Two Helices on a Charged Surface: Lessons from One Binder Design Run

How does a small protein hold on to a surface that keeps changing its character? The site here mixes positive arginines and lysines with negative aspartates and glutamates, adds histidines and a tyrosine, and leaves only small greasy patches between them. A binder must answer each charge with a suitable partner and still fit closely.

The target is an enoyl-CoA hydratase/carnitine racemase, and the sequence shown may be one domain of it. The binder is a minibinder of 83 residues that meets the target with two helices, called here the first and the second. Everything below, structures and outcomes alike, is computed; nobody has measured any of this binding.

Target sequence: MEFTTLTVNIANHVATVTLNRPDVRNAFNETVIAEVTGAFRALGDMDEVRAIVLAGNGPAFCAGADLNWMKKMAGYSDDQNRADALTLAQMLHTVWSCPRPVIARIQGDTYAGGMGLVAACDIAVAAEHAHFCLSEARLGLLPATISPYVIRAMGEQAARRYFITAERFDSAEALRLGFVHAVVPAEALDAKVAELATALVGNSPNAVRESKRLVQDIAGQVIDDDLLADTADRIAKIRASEEGKEGVRSFLEKRSPSWRPA

Starting binder sequence: SEIAKMLRERIAALNLILFEVENQIAEKKESKAEWEAKLAADPGNQYAAIGVKAYQEHVEYYEAARGDLKGEIKELEEELAKQ

Structure prediction before any mutation:
């Protein structure tokens, strides 16, 4: 797979997907959407990839929709607009459902669809100076395709405010809302991301994948007998798995489990 | 006419984008000023210098986009006047 809008580097079981349109602030267009979708699908199938870091080059993480793309969309039919929106929705779902944990490395400003991309990741680490904005209402639009992820990431009460005010907020507010998990000085960003990636690589790959899926499947469900049975089945299944057995065996034998890199 | 309606709708859409570009310029200038204050308080702070450069690049990008949008709107307005 060849990329023109991003780069992919795999080292030490971590794949770094770097948005590489810094001249336009890593804004989305149809090509970025296709390449991110393709990259995450490919990486999600690679056993050697234990974690994915989503990063960006330049002064912004992602400005949202490309200005030239927005101009083209102004001339689109209803069917063309729906098709474009669906590709963005599918990209976000591909990142969100990726069977590898995803860390967003947020080095700079993140607007609109860019906030959706962050919210689709499992972990978000931001530089102190980064700012965030759900700017869609300023344009007479709404953040529809990103809303399932953003609402989950910041909470319904916060989303009610920020969706309608379209006000800009800083990384301290993003941390307070839970939209990002950590805020560090710019010079500490790589170290913090590496710390988290190392923890992920040290854990059972199957357990990490199933834990990510568990959150997605269980959150928001009514706690009833079917859910009790489902969760009991999941723990029984993972205990019976090869990595579940290896985890117990390696602990009892006082050795490192087989999934841990040398 | 149908062409005139399409031109009016396109002009309206571009003006909304222009409005957001103006917001971006204002916000990026404000952030640049914050980094300039940090740099003035500690001239050896390399991260403050990077911040000033980053937000200056943002401002330049959006100012160029503003100029391009204004030009395109003017061309469409001239075409509308011919309808």
């Amino acid at each position: 797979m060849e990329f023109t809008t991003l780069t992919v580097n795999i080292a030490n079981h971590v794949a770094t997907v770097t948005l590489n349109r810094p001249d336009v602030r890593n804004a989305f267009n149809e090509t970025v959407i296709a390449e991110v979708t393709g990259a995450f699908r490919a990486l999600g199938d690679m056993d050697e990839v234990r974690a994915i870091v989503l990063a960006g080059n330049g002064p912004a993480f992602c400005a949202g929709a490309d200005l030239n793309w927005m101009k083209k969309m102004a001339g689109y039919s209803d069917d063309q607009n729906r098709a474009d929106a669906l590709t963005l929705a599918q990209m976000l779902h591909t990142v969100w459902s990726c069977p590898r944990p995803v860390i967003a490395r947020i080095q700079g400003d993140t607007y609109a669809g860019g906030m959706g991309l962050v919210a689709a990741c499992d972990i978000a680490v931001a530089a102190e100076h980064a700012h965030f904005c759900l700017s869609e209402a300023r344009l007479g639009l709404l953040p529809a395709t990103i809303s399932p992820y953003v609402i989950r990431a910041m909470g319904e009460q916060a989303a009610r405010r920020y969706f309608i005010t379209a006000e800009r907020f800083d990384s301290a507010e993003a941390l307070r809302l839970g939209f990002v998990h950590a805020v560090v000085p710019a010079e500490a960003l790589d170290a913090k991301v590496a710390e988290l990636a190392t923890a992920l690589v040290g854990n059972s790959p199957n357990a990490v994948r199933e834990s990510k899926r568990l959150v997605q499947d269980i959150a928001g469900q009514v706690i009833d007998d079917d859910l009790l049975a489902d969760t009991a089945d999941r723990i029984a299944k993972i205990r019976a798995s090869e990595e579940g057995k290896e985890g117990v065996r390696s602990f009892l034998e006082k050795r490192s489990p087989s999934w841990r890199p040398a | 006419s149908e062409i005139a309606k399409m031109l009016r709708e396109r002009i309206a859409a571009l003006n909304l984008i222009l409005f957001e570009v103006e917001n971006q310029i204002a916000e990026k200038k404000e952030s640049k000023a914050e980094w300039e204050a940090k740099l003035a308080a500690d001239p050896g702070n390399q991260y403050a210098a990077i911040g000033v450069k980053a937000y200056q690049e943002h401002v330049e990008y959006y100012e160029a986009a503003r100029g391009d949008l204004k030009g395109e709107i003017k061309e469409l307005e001239e075409e509308l006047a011919k309808q």

Each trial makes one or two edits to the template, which is the best design so far by prediction. An edit joins the template only if the variant is predicted to bind better.

Trial 1. Problem: Two edits come together, Leu14 to Gln on the binder's first helix and His58 to Asp on its second. Leu14 packs against the target's Lys71. His58 hydrogen-bonds to the target's Arg25 and to the backbone of Pro59, and packs on Arg25, Pro59 and Ala60. Would this variant be a stronger or a weaker candidate for binding the target? Solution: Stronger, by prediction, and both edits enter the template. Gln14 still packs on Lys71. Asp58 gives up the contacts with Pro59 and Ala60 but forms a salt bridge with Arg25, although it also sits near the target's Asp109, a like charge. A negative side chain facing an arginine probably helps, but the trial does not separate the two edits.

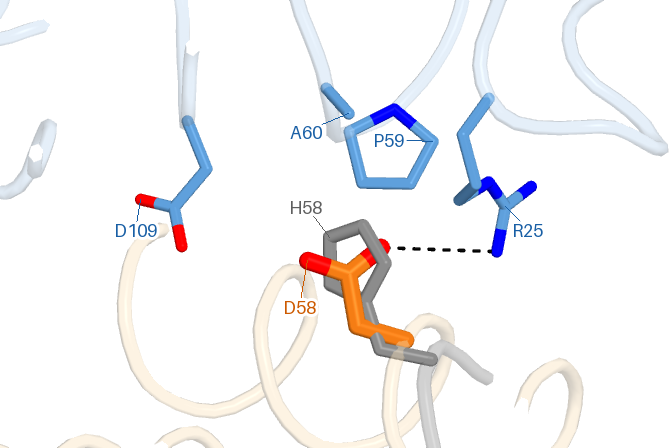
His58 to Asp on the binder, old side chain in gray and new one in orange, with the target's Arg25, Pro59, Ala60 and Asp109 in blue. Throughout, dashed lines are the polar contacts of just the one model drawn; the text counts only contacts that most of the models share.

Trial 2. Problem: Now the edits are Glu27 to Tyr on the first helix and Asp58 to Trp on the second. Glu27 is busy: it hydrogen-bonds to the target's Tyr111, forms a salt bridge with Arg138, and both packs on Arg168 and bonds to it through its own backbone. Asp58 holds its salt bridge with Arg25. Would you keep this variant or drop it? Solution: Drop it; predicted binding falls a long way. The model gives no reliable placement for either new side chain, so there are no new contacts to read. Both edits remove a negative charge that faces an arginine, which may be the trouble, though neither can be blamed alone.

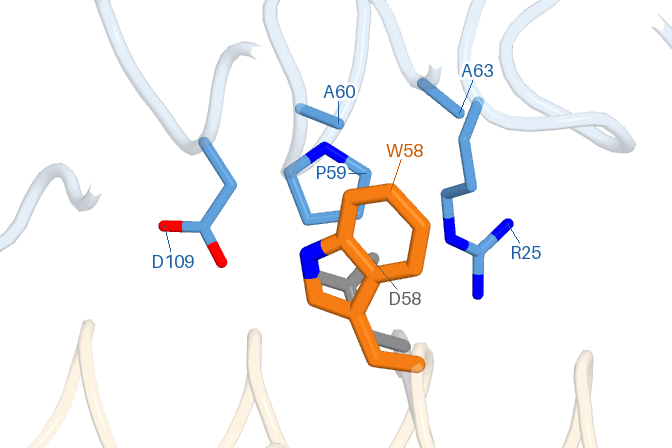
Asp58 to Trp on the binder, with the target's Arg25, Pro59, Ala60, Ala63 and Asp109.

Trial 3. Problem: Two neighbors on the first helix change, Glu27 to Ser and Ser31 to Thr. Glu27 has the contacts just described, with Tyr111, Arg138 and Arg168; Ser31 hydrogen-bonds to Arg168. True or false: these edits would cost the binder some of its predicted binding to the target? Solution: True; binding is expected to be worse. Ser27 keeps only its packing on Arg168. Thr31 keeps the hydrogen bond to Arg168 and adds packing on the target's His131. Since position 31 loses no contact, the missing charge at position 27 is the likelier cause, but the edits were made together.

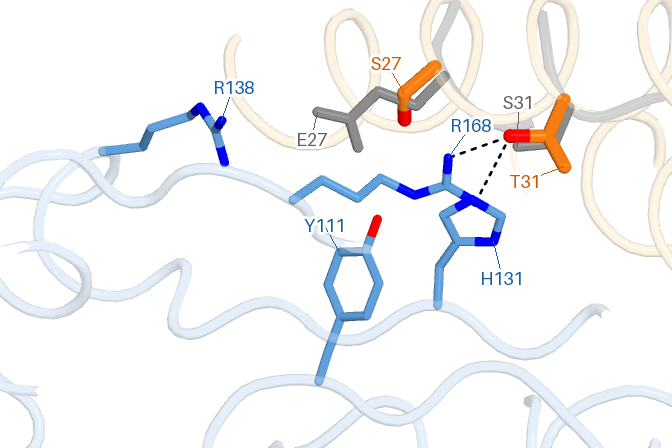
Glu27 to Ser and Ser31 to Thr on the binder, with the target's Tyr111, His131, Arg138 and Arg168.

Trial 4. Problem: The edit is Asn23 to His, on the first helix. Asn23 sits at the rim of the contact, only just reaching the target's Arg138. Would the variant be a stronger or a weaker candidate? Solution: Neither; the prediction has it equivalent, and the template stays as it is. His23 does pack on Arg138, and the binder's Glu27 gains a salt bridge with Arg168. The contacts look richer, yet they don't explain why no gain follows.

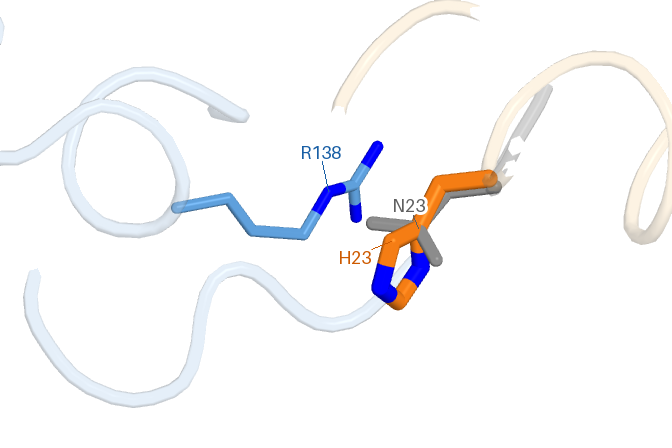
Asn23 to His on the binder, with the target's Arg138.

Trial 5. Problem: One step along the same helix, the edit is Gln24 to Arg. Gln24 packs on the target's Tyr111 and does little else. Would you keep the Arg variant or drop it? Solution: Keep it; predicted binding improves, and Arg24 joins the template. The new side chain still lies on Tyr111, and it now hydrogen-bonds to the target's Ser135 and to the backbone of Ala63. Arginine is longer than glutamine and has more hydrogen-bonding groups, which probably lets it serve all three neighbors.

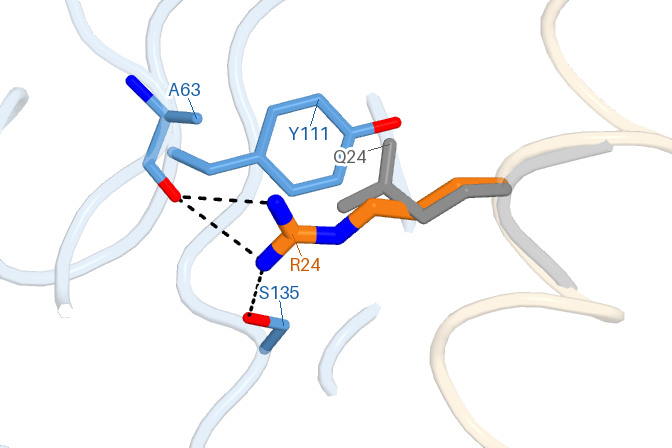
Gln24 to Arg on the binder, with the target's Ala63, Tyr111 and Ser135.

Trial 6. Problem: Two edits fall on the first helix, Leu16 to Pro and Arg24 to Ala. Leu16 packs on the target's Leu139, while Arg24 has the contacts with Ala63, Tyr111 and Ser135 that we have just met. True or false: this pair would cost the binder some of its predicted binding? Solution: True, and the predicted loss is large. Pro16 is left with only a trace of contact with Leu139, and Ala24 makes no lasting contact at all. Proline tends to disrupt a helix and alanine is too short to replace arginine, so either edit could be responsible.

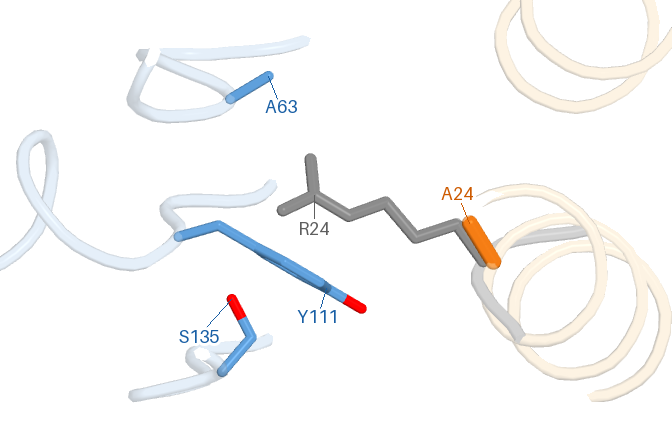
Arg24 to Ala on the binder, with the target's Ala63, Tyr111 and Ser135.

Trial 7. Problem: On the second helix, the edit is Tyr62 to Glu. Tyr62 makes only slight contact with the target's Arg25 and Ala63. Would a glutamate here make a stronger or a weaker candidate? Solution: Weaker, and by a wide margin in the prediction. One might hope for a salt bridge with Arg25, but Glu62 settles against nothing on the target. The loss of such slight contacts does not explain so large a drop, and the cause stays open.

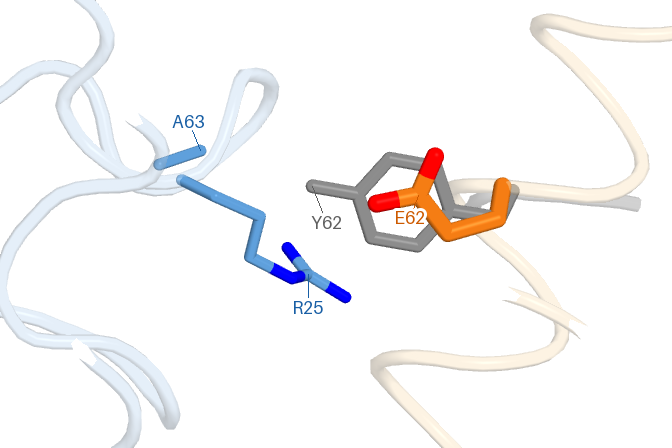
Tyr62 to Glu on the binder, with the target's Arg25 and Ala63.

Trial 8. Problem: Still on the second helix, the edit is Tyr47 to Ser, a large aromatic side chain traded for a very small one. Tyr47 packs on the target's Pro185 and Glu187. Would you keep this variant or drop it? Solution: Keep it; binding is predicted to improve, and Ser47 enters the template. Its side chain hydrogen-bonds to the target's Glu128 and to the backbone of Ala186, its own backbone bonds to Glu187, and it still packs on Pro185. Nearby, the binder's Gln46 now packs on Glu187. A small polar residue probably suits this spot because it can bond where the tyrosine only packed.

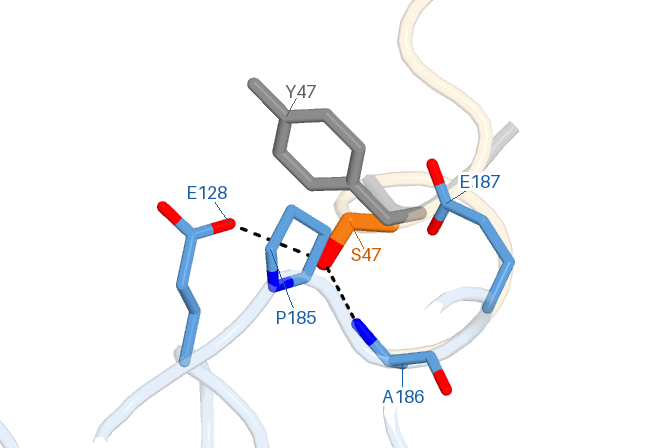
Tyr47 to Ser on the binder, with the target's Glu128, Pro185, Ala186 and Glu187.

Trial 9. Problem: The edit is Tyr55 to Trp, on the second helix. Tyr55 hydrogen-bonds to the target's Asp109 and His131 and to the backbone of His129, and it packs on Asp109 and His129. True or false: the tryptophan would cost the binder some of its predicted binding? Solution: False; binding is expected to hold level, with no gain, so Tyr55 stays. Trp55 keeps one hydrogen bond, to Asp109, and packs on His129 and His131, while the binder's Glu27 adds packing on Tyr111. A broad aromatic ring among histidines may make up for the lost hydrogen bonds.

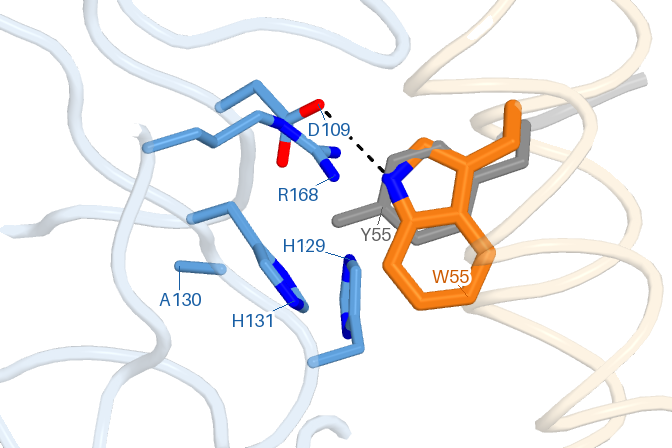
Tyr55 to Trp on the binder, with the target's Asp109, His129, Ala130, His131 and Arg168.

Trial 10. Problem: The edit is Gln14 to Leu, which restores the starting residue on the first helix. Gln14 packs on the target's Lys71. Would the variant be stronger or weaker? Solution: Neither; the two are predicted to be equivalent, and Gln14 stays. Leu14 packs on Lys71 just as glutamine does, perhaps because both can lie along the lysine's chain. This also hints that the gain in trial 1 came mostly from Asp58, though the template has changed since then.

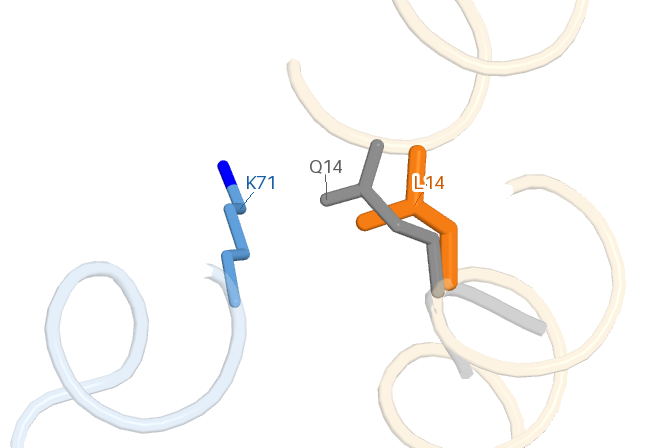
Gln14 to Leu on the binder, with the target's Lys71.

Trial 11. Problem: The edits are Ile17 to Pro on the first helix and Glu57 to Tyr on the second. Ile17 packs on the target's Met70 and Lys71. Glu57 packs on Pro59 and bonds to Arg25 through its own backbone. Would you keep this variant or drop it? Solution: Drop it; predicted binding suffers badly. Tyr57 repeats the contacts of Glu57, but Pro17 keeps Lys71 and loses Met70. Also gone are the binder's Glu20 salt bridge with Arg138, the Arg24 bond to Ser135 and the Glu27 backbone bond to Arg168. All these losses lie on the first helix, so the proline is the likelier culprit, though the trial doesn't prove it.

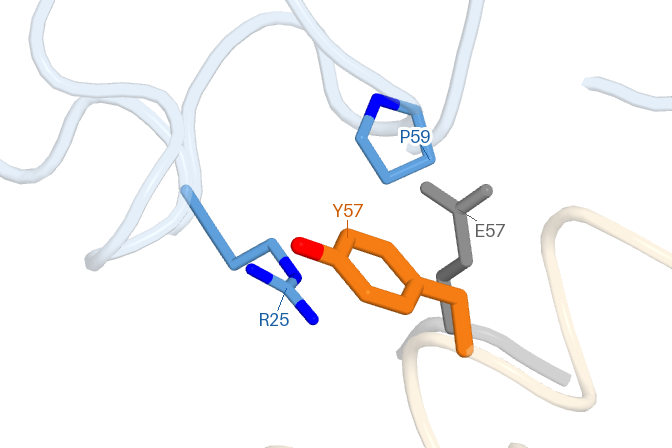
Glu57 to Tyr on the binder, with the target's Arg25 and Pro59.

Trial 12. Problem: The edit is Leu16 to Ala, on the first helix. In the present template Leu16 only grazes the target's Leu139. True or false: trimming it would cost the binder some of its predicted binding? Solution: False; binding is predicted to be retained, without improving, and Leu16 stays. Ala16 touches Leu139 just as lightly. The leucine side chain seems to matter little here, so its loss alone is unlikely to explain the drop in trial 6.

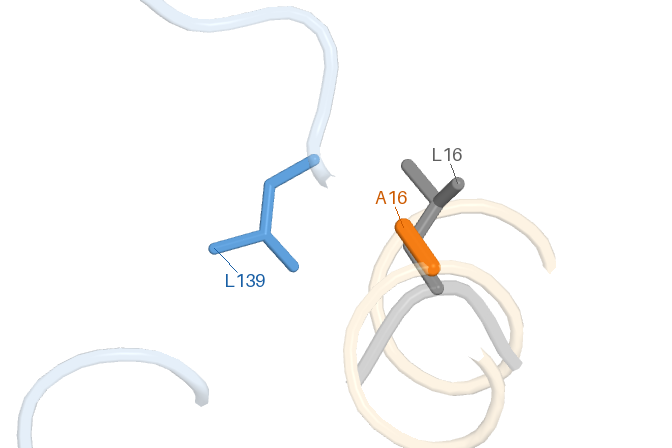
Leu16 to Ala on the binder, with the target's Leu139.

Trial 13. Problem: The edit is Phe19 to Tyr, again on the first helix; it adds one hydroxyl group to the ring. Phe19 has only marginal contact with the target's Arg138. Would the variant be a stronger or a weaker candidate? Solution: Neither, by prediction; the template keeps Phe19. Tyr19 packs more firmly on Arg138, but the modelled binding does not follow. The change is small and sits at the margin of the contact, which may be why.

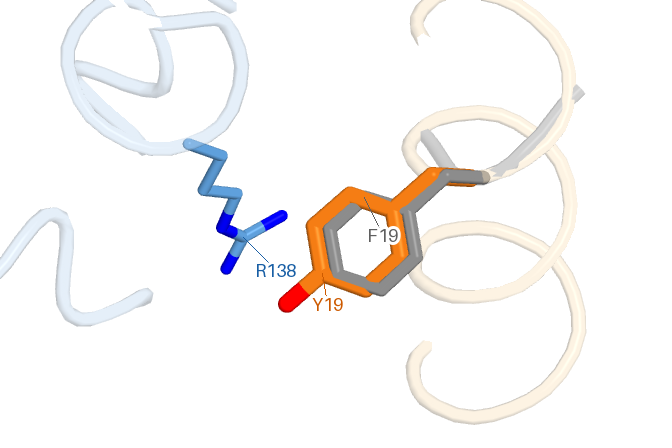
Phe19 to Tyr on the binder, with the target's Arg138.

Trial 14. Problem: The edits are Leu16 to Ser on the first helix and Gln46 to Phe on the second. Leu16 grazes Leu139, and Gln46 packs on the target's Glu187. Would you keep this variant or drop it? Solution: Drop it; a large loss of binding is predicted. The model cannot place either new side chain with confidence, so the contacts offer no explanation. Position 16 tolerates alanine, which shifts some suspicion to Phe46, a greasy ring beside a charged glutamate, but serine is not alanine and the doubt remains.

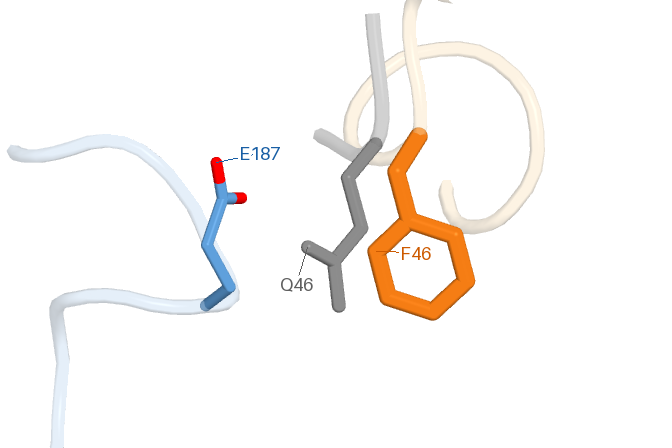
Gln46 to Phe on the binder, the variant laid onto the earlier design's pose, with the target's Glu187.

Trial 15. Problem: Two adjacent residues on the first helix change, Glu27 to Trp and Lys28 to Tyr. Glu27 still serves Tyr111, Arg138 and Arg168. Lys28 forms a salt bridge with the target's Asp109, though it also lies near Arg168, a like charge. True or false: the two aromatics would cost the binder some of its predicted binding? Solution: True; binding is expected to be worse. Trp27 packs on Tyr111, Cys133, Arg138 and Arg168, Tyr28 packs on Asp109 and Tyr111, and the binder's Phe19 packs on Arg138, while Arg24 loses its bond to Ser135. The likely reason is that added packing doesn't repay two lost salt bridges, whichever edit weighs more.

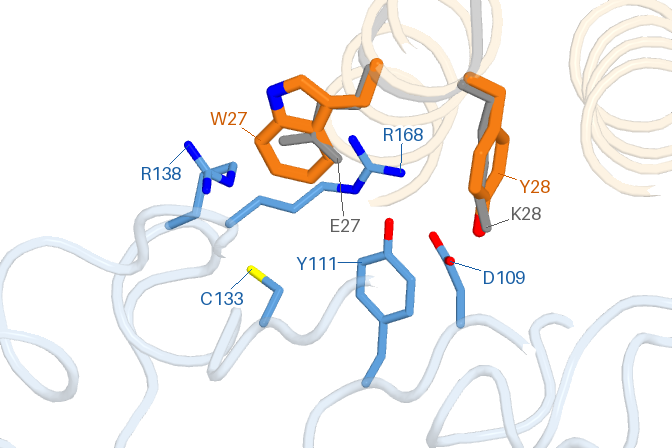
Glu27 to Trp and Lys28 to Tyr on the binder, with the target's Asp109, Tyr111, Cys133, Arg138 and Arg168.

The best design is therefore the template as trial 8 left it, with Gln14, Arg24, Ser47 and Asp58. It is predicted to bind far better than the starting design.

Final binder sequence: SEIAKMLRERIAAQNLILFEVENRIAEKKESKAEWEAKLAADPGNQSAAIGVKAYQEDVEYYEAARGDLKGEIKELEEELAKQ

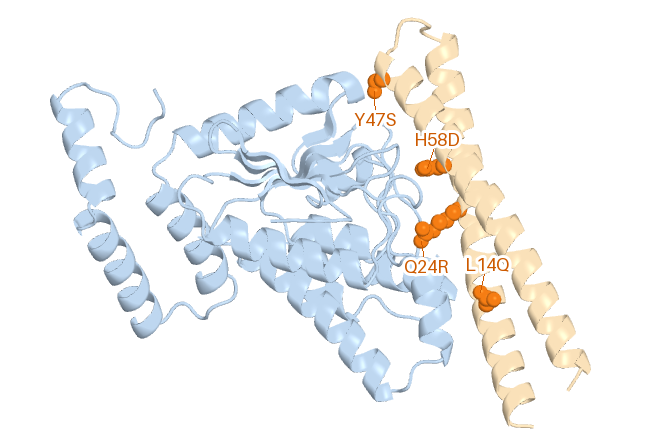
The whole final complex, target in pale blue and binder in pale orange, with the side chains that differ from the start as orange spheres.

What, then, does this target want from a binder? On the first helix, the predictions favor a long arginine at position 24, reaching Ala63, Tyr111 and Ser135. They favor a glutamate at 27, between Arg138 and Arg168: tyrosine, serine and tryptophan all fared worse there, though each came with a second edit. Lysine at 28 pairs with Asp109, but it was tested only alongside position 27.

On the second helix, they favor a negative aspartate at 58 to meet Arg25, a small polar serine at 47 near Glu128 and Ala186, and a large aromatic at 55 among the histidines, where tyrosine and tryptophan do equally well. Tyr62 is best left alone, for reasons the contacts don't show.

Other positions are forgiving: 14 accepts glutamine or leucine, 16 accepts alanine, 19 accepts tyrosine and 23 accepts histidine, none with a predicted gain.

What should be avoided? Chiefly, trading a paired charge for bulk or grease. Proline within the first helix also looks risky, since both variants that carried one fell far, though never with proline as the only edit. And a new contact is not by itself a gain: several edits added packing on Arg138 without any predicted improvement.